Q: What is the starting design, and how does it sit on its target, a rubrerythrin diiron-binding domain-containing protein from Caldisericota?

Target: MDKRQSILVEAMEIELNGIELYKSASEKTDDSQARKAFMFLSNEELKHYNTLKKIFDSISKGNGFKIELPIFEVPSFDKIFSDDFRANLKGKNFEFSAISTGMLLEKASINFYRKQKENSITEKEKELFETLEKWEEEHLRILERDYNDIKEKFWIDNKFYPF

Starting binder: VDEALRYILRELREIIDALSPAVDAAEFASPGLFGGDDSDDDADDIDFIRRILRILRDIAAFLERLLQ

This is the structural model for those sequences.
Amino acid sequence: MDKRQSILVEAMEIELNGIELYKSASEKTDDSQARKAFMFLSNEELKHYNTLKKIFDSISKGNGFKIELPIFEVPSFDKIFSDDFRANLKGKNFEFSAISTGMLLEKASINFYRKQKENSITEKEKELFETLEKWEEEHLRILERDYNDIKEKFWIDNKFYPF
Amino acid sequence: VDEALRYILRELREIIDALSPAVDAAEFASPGLFGGDDSDDDADDIDFIRRILRILRDIAAFLERLLQ
Repeated sequence: MDKRQSILVEAMEIELNGIELYKSASEKTDDSQARKAFMFLSNEELKHYNTLKKIFDSISKGNGFKIELPIFEVPSFDKIFSDDFRANLKGKNFEFSAISTGMLLEKASINFYRKQKENSITEKEKELFETLEKWEEEHLRILERDYNDIKEKFWIDNKFYPF
Repeated sequence: VDEALRYILRELREIIDALSPAVDAAEFASPGLFGGDDSDDDADDIDFIRRILRILRDIAAFLERLLQ
């Protein structure tokens, strides 16, 4: 397998985990605002996956590293969770776990894309990985903001010091 | 970059180690071992936690390969 294709396989694998995480969180939560926000994040990861897959397929067909960057929608929301959800966090372990796992996934993705950007030889490769890095940084900001807003209340409401 | 990745990997391993025994126990016993008493939809809760654990393990394996 081409070395570039091996890197793309690694990228697609982490993007699939993001798709599954956010889709699962969207399906599990009772909060309609969070459901929409998680689905947005899942669809964003799907766009990343499809972009990477198109490049992988282009290399396989002998057409090289051909990049067509999709147009991504800027998030229209500031908060994942509604004010009603925030009022009582007792028993919201899976939503809290989804955010925590999402933050780790985004941090891993950011550092992966940063490393690939630094190792890239062509401007198109650098542009791809820089773009993906920036989009994952935006996802991390969204998650961190909600996490930081709710973490103390979550600990109090569940009489629990989370990891 | 490599220092940040090692830090993330350490955090992942700690969470995986904390969750694995509880998921294993839930597989063999009643699902009341997580986050309080038996709640509604225990099968869905277990399935979700299993997915989280698998995703965490996948991220950890990904970082391990990246750091080689």

A: The structures and outcomes here are a model's predictions, plausible but unverified by measurement. This 68-residue minibinder docks with two helices. Helix 1 lies along target L104, A108 and N111. Helix 2 sets F48, I55, I59 and F62 on a strip running from target F94 past L21 and I14 to F112, bordered by salt bridges.

Q: What do the binder substitutions L12F and R65E do?

A: They are predicted to impair binding severely, leaving no reliable pose. Originally, L12 rests on target L104, and R65 pairs with target E10 and E13. A glutamate there probably repels those acids, though the bulkier F12 may also contribute.

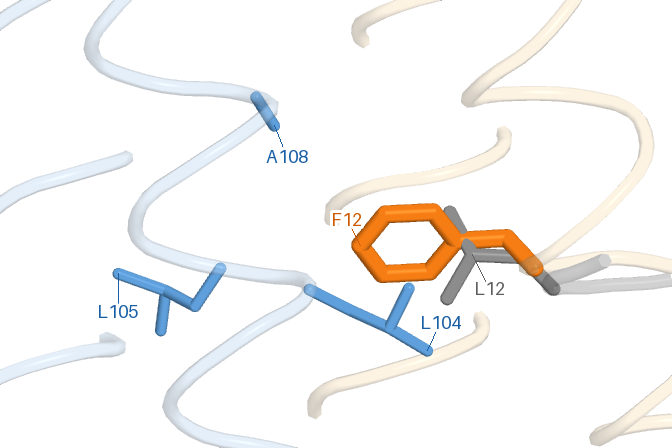
L12F beside target L104, L105 and A108, with the old side chain gray, the new one orange and target residues blue. These views use one predicted model apiece and draw its polar contacts as dashes; the description keeps to bonds found in a majority of the models.

Q: What about V1I, I59V and R65L?

A: Predicted affinity decreases. Residue 1 trades target N111 and K115 for E118, and the shorter V59 no longer reaches target I14. L65 still touches target E10 but cannot form salt bridges. Lost packing and lost charge pairing are both plausible causes.

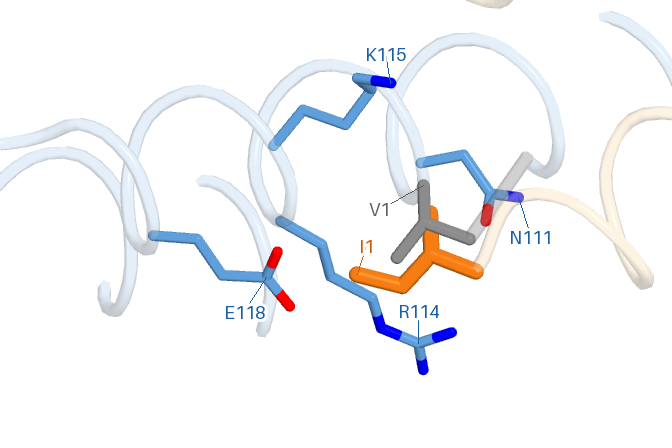
V1I with target N111, R114, K115 and E118.

Q: And V1T with I55K?

A: The calculation strongly disfavors this mutant and cannot place it with confidence. V1 normally meets target N111, R114 and K115, while I55 covers target N17, E20 and L21. Pressing a charge against that leucine may be costly, but I55K is not tried alone.

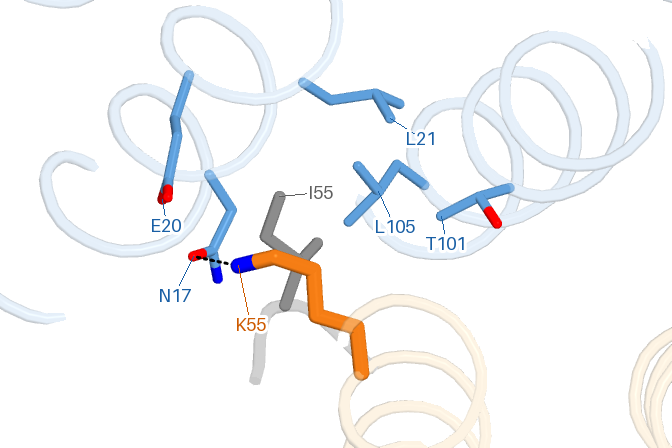
I55K among target N17, E20, L21, T101 and L105.

Q: How do D2A and L66P fare?

A: They are predicted to destabilize the complex greatly, and no dependable pose emerges. D2 normally forms a salt bridge with target K115, while L66 lies on target F112 and hydrogen-bonds to that lysine through its backbone. Alanine removes the charge, and proline may distort the helix end.

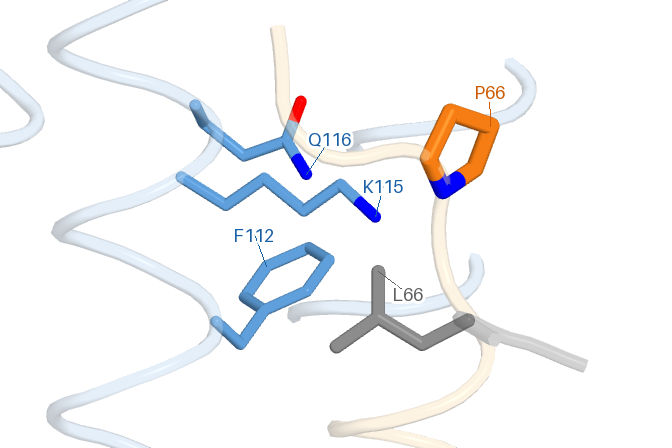
L66P, overlaid on the earlier design's pose, near target F112, K115 and Q116.

Q: What happens with L19N and I49F?

A: Predicted affinity increases, and this mutant replaces the starting design as the incumbent, the best so far and the base for further substitutions. I49 has no lasting contact, whereas F49 reaches target N93 and F94. Residue 19 makes no consistent contact in either form. The added aromatic packing is a plausible explanation, though the substitutions are not separated.

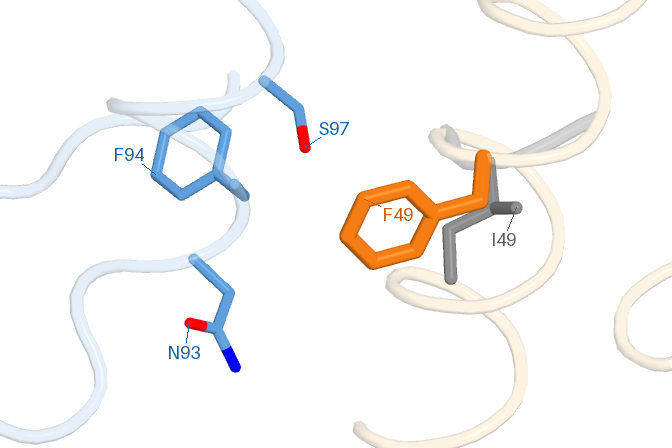
I49F beside target N93, F94 and S97.

Q: What do A22L, F48Y and D58N do?

A: They are predicted to improve binding, and all are carried forward. Y48 keeps the ring's contacts with target S24, K28 and F94, adding hydrogen bonds to target S97 and the F94 backbone. N58 gains a hydrogen bond to target N17, while residue 22 stays off the interface. The gain may come from adding polar bonds to existing packing.

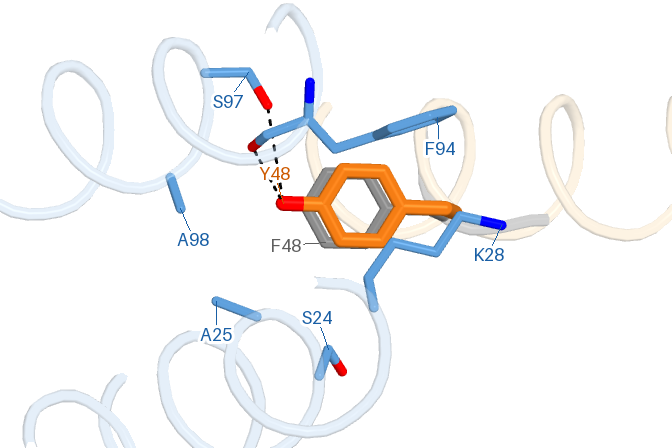
F48Y amid target S24, K28, F94 and S97.

Q: How about N19Y, Y48W and I55W?

A: This mutant is disfavored by the calculation. Residue 19, by now touching target F163, keeps that contact. W48 retains the hydrogen bonds and adds target A25 and A98, and W55 hydrogen-bonds to target E20. However, binder N58 and I59 lose packing against target N17 and I14 respectively, so the large rings may displace the helix.

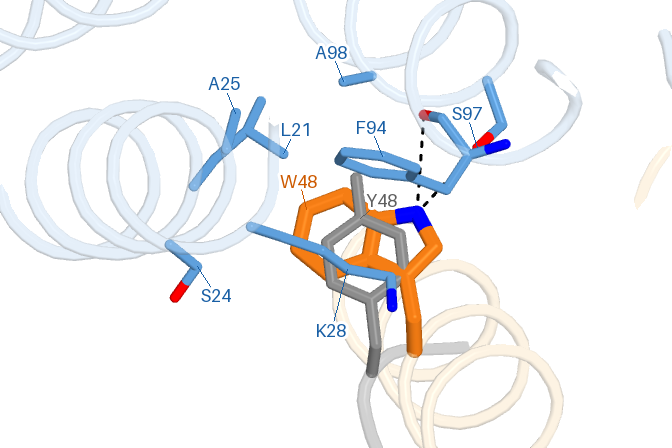
Y48W with target S24, A25, K28, F94, S97 and A98.

Q: And E11D with I59F?

A: Predicted affinity decreases sharply. Either acid at 11 only grazes target L104. F59 keeps target I14 and L105 and adds N17 and A108, while binder N58 loses its packing against target N17. The ring may crowd this site, but the contacts alone do not explain so large a drop.

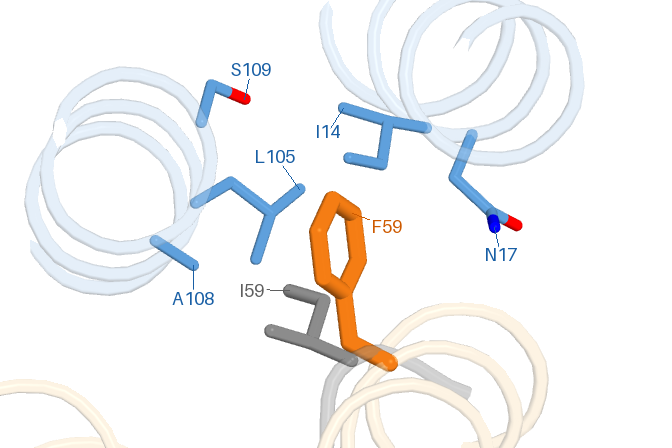
I59F among target I14, N17, L105 and A108.

Q: What comes of G36P, R51V and F62L?

A: Predicted affinity is about unchanged, so the incumbent stays. V51 gives up a salt bridge to target E20 and a hydrogen bond to target S24. L62 keeps target E10, I14 and F112 and adds E13, while loop residue 36 remains out of contact. Gains and losses may cancel.

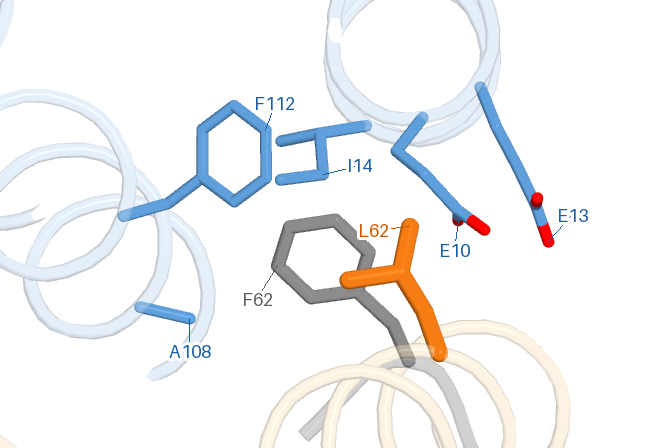
F62L beside target E10, E13, I14 and F112.

Q: What about V1H, N58H and L63A?

A: The calculation has no clear preference, and the incumbent remains. H1 loses valine's contacts and A63 lets go of target A108, while H58 preserves the hydrogen bond to target N17. Binder F62 now reaches target A108, perhaps compensating.

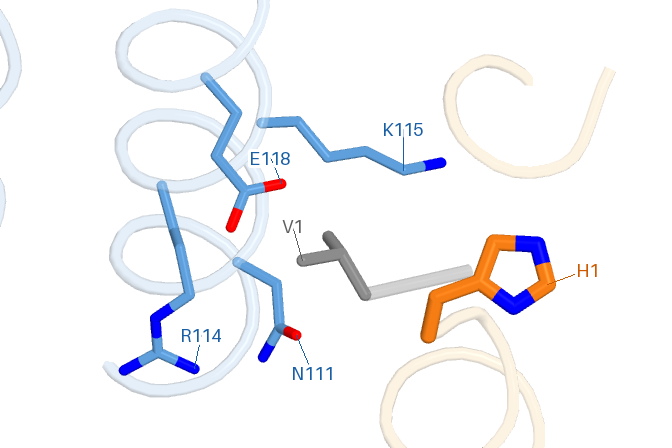
V1H near target N111, R114, K115 and E118.

Q: How do E11W and L56T fare?

A: They are predicted to impair binding. W11 settles against target L104, which glutamate only brushes, but T56 nearly loses leucine's contact with target T101. Threonine is shorter, more polar and less suited to a helix, which may outweigh any gain at 11.

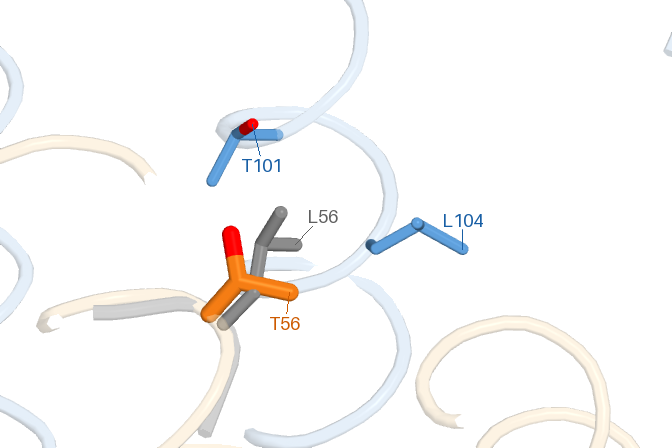
L56T with target T101 and L104.

Q: And I52L together with F62L?

A: The pair is predicted to stabilize the complex, giving a new incumbent. Residue 52 shifts from target T101 to S97 and F163, and L62 again adds target E13. Binder I55 and I59 gain target N17, although Y48 loses its bond to target S97. Since F62L also appears in a neutral mutant, leucine's shape at 52 may matter, but that mutant's other substitutions cloud the comparison.

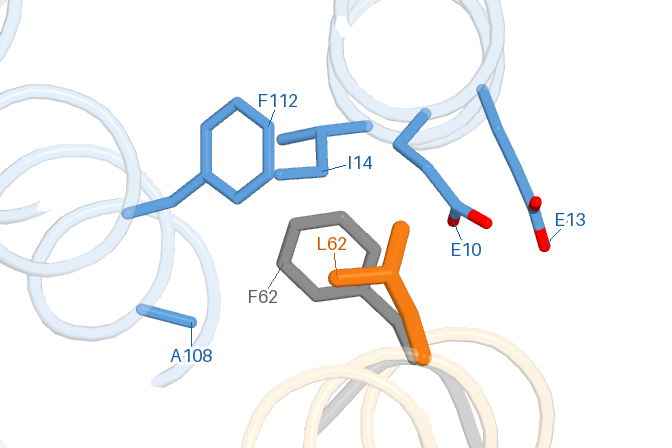
F62L amid target E10, E13, I14, A108 and F112.

Q: What do I8D, L12T and A18M do?

A: Predicted binding stays about level, so none is kept. I8 lies against target K107, A108 and N111, and L12 against target L104, whereas their polar replacements only skim the surface. Binder V1 also loses its contacts. Meanwhile, M18 newly reaches target Y161, and Y48 regains its bond to target S97.

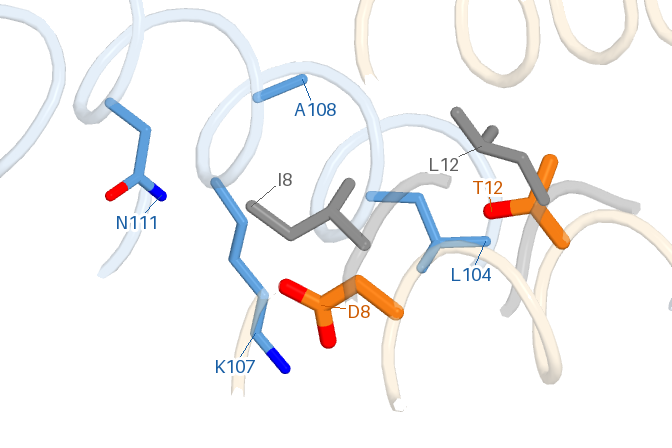
I8D and L12T beside target L104, K107, A108 and N111.

Q: What about I8Y, N19L and Y48F?

A: The calculation strongly disfavors them. Y8 loses target A108, L19 loses target P162, and F48 keeps its packing but lacks the hydroxyl that bonds to the target F94 backbone. Binder I59 also parts from target I14 and N17. This fits a useful role for the hydroxyl without isolating it.

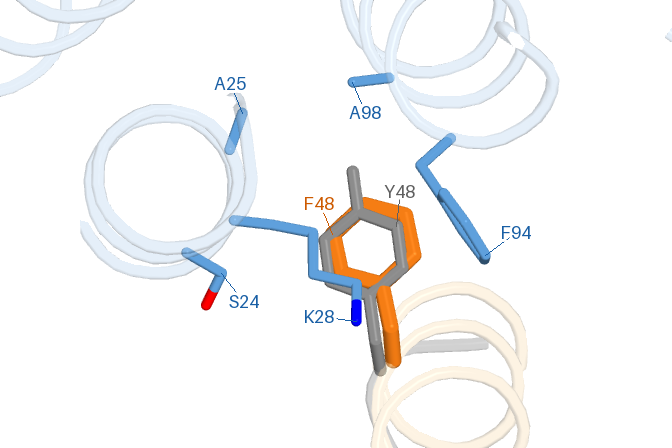
Y48F with target S24, A25, K28, F94 and A98.

Q: And I8D with L12T, leaving A18 alone?

A: Predicted affinity again hardly moves, and the incumbent stands. The same helix 1 contacts fade, while binder Y48, L52 and I59 gain target S97, L21 and L104 respectively. A18M is therefore not needed to offset the loss; helix 2 may be doing that.

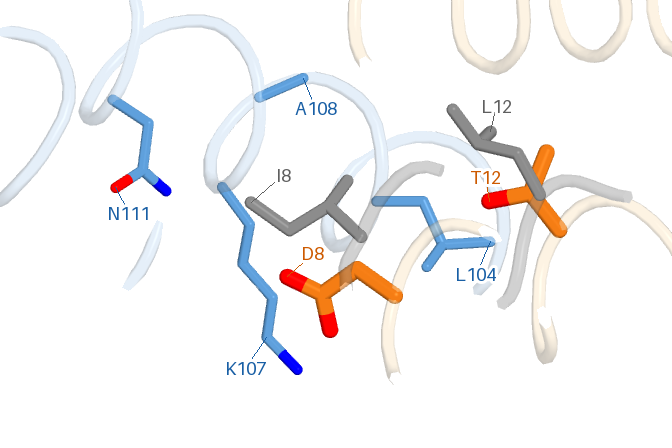
I8D and L12T near target L104, K107, A108 and N111.

Q: How about L5K and I55L?

A: Predicted affinity decreases steeply, and the binder's placement becomes uncertain. In the incumbent, L5 rests on target N111 and I55 fits against target N17, E20 and L21. Lysine may be repelled by nearby target R114 and K115, or leucine's different branching may spoil the fit at 55. The pair cannot separate these explanations.

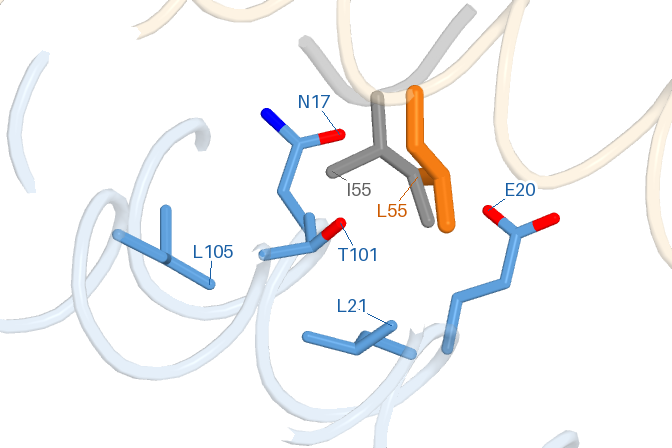
I55L among target N17, E20, L21, T101 and L105.

Q: What happens with A18M and D24A?

A: The complex is predicted to be about as stable, so neither is adopted. M18 reaches target P162, which alanine does not, but binder L56 loses target F163. Binder residue 24 has no regular partner either way.

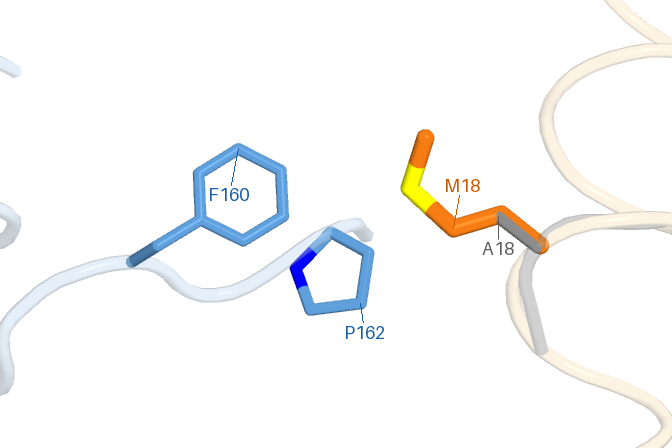
A18M beside target F160 and P162.

Q: Which design is best overall?

A: It carries L19N, A22L, F48Y, I49F, I52L, D58N and F62L. The calculation strongly favors it over the start and predicts its interface with confidence.

Final binder: VDEALRYILRELREIIDANSPLVDAAEFASPGLFGGDDSDDDADDIDYFRRLLRILRNIAALLERLLQ

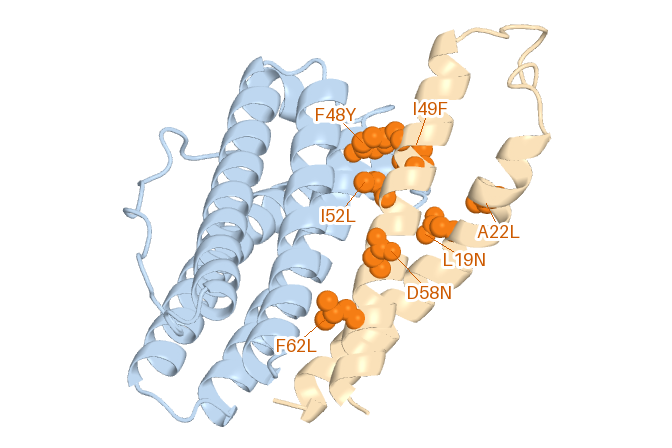
The whole final complex, with the target pale blue, the binder pale orange and side chains that differ from the start as orange spheres.

Q: What does this target want from a binder?

A: The predictions favor an interface carried mainly by helix 2, though each position's role is inferred from grouped substitutions. They favor aromatic rings at 48 and 49 around target F94, with tyrosine's hydroxyl at 48. Medium-sized aliphatic side chains follow: L52 and L56 toward target F163, I55 and I59 over target L21 and I14, and L62 and L66 against target F112. At the edges, they favor a hydrogen-bonding partner for target N17 at 58 and arginine at 65 facing target E10 and E13. Helix 1 appears more forgiving, accepting small polar residues at 8 and 12.

The choices to avoid are those seen in disfavored mutants: altered size or shape at 55 and 59, lysine at 5 or 55, threonine at 56, loss of the positive charge at 65, and proline at 66 combined with loss of the acid at 2. Larger rings can add contacts without improving predicted binding, so fit appears to matter more than bulk.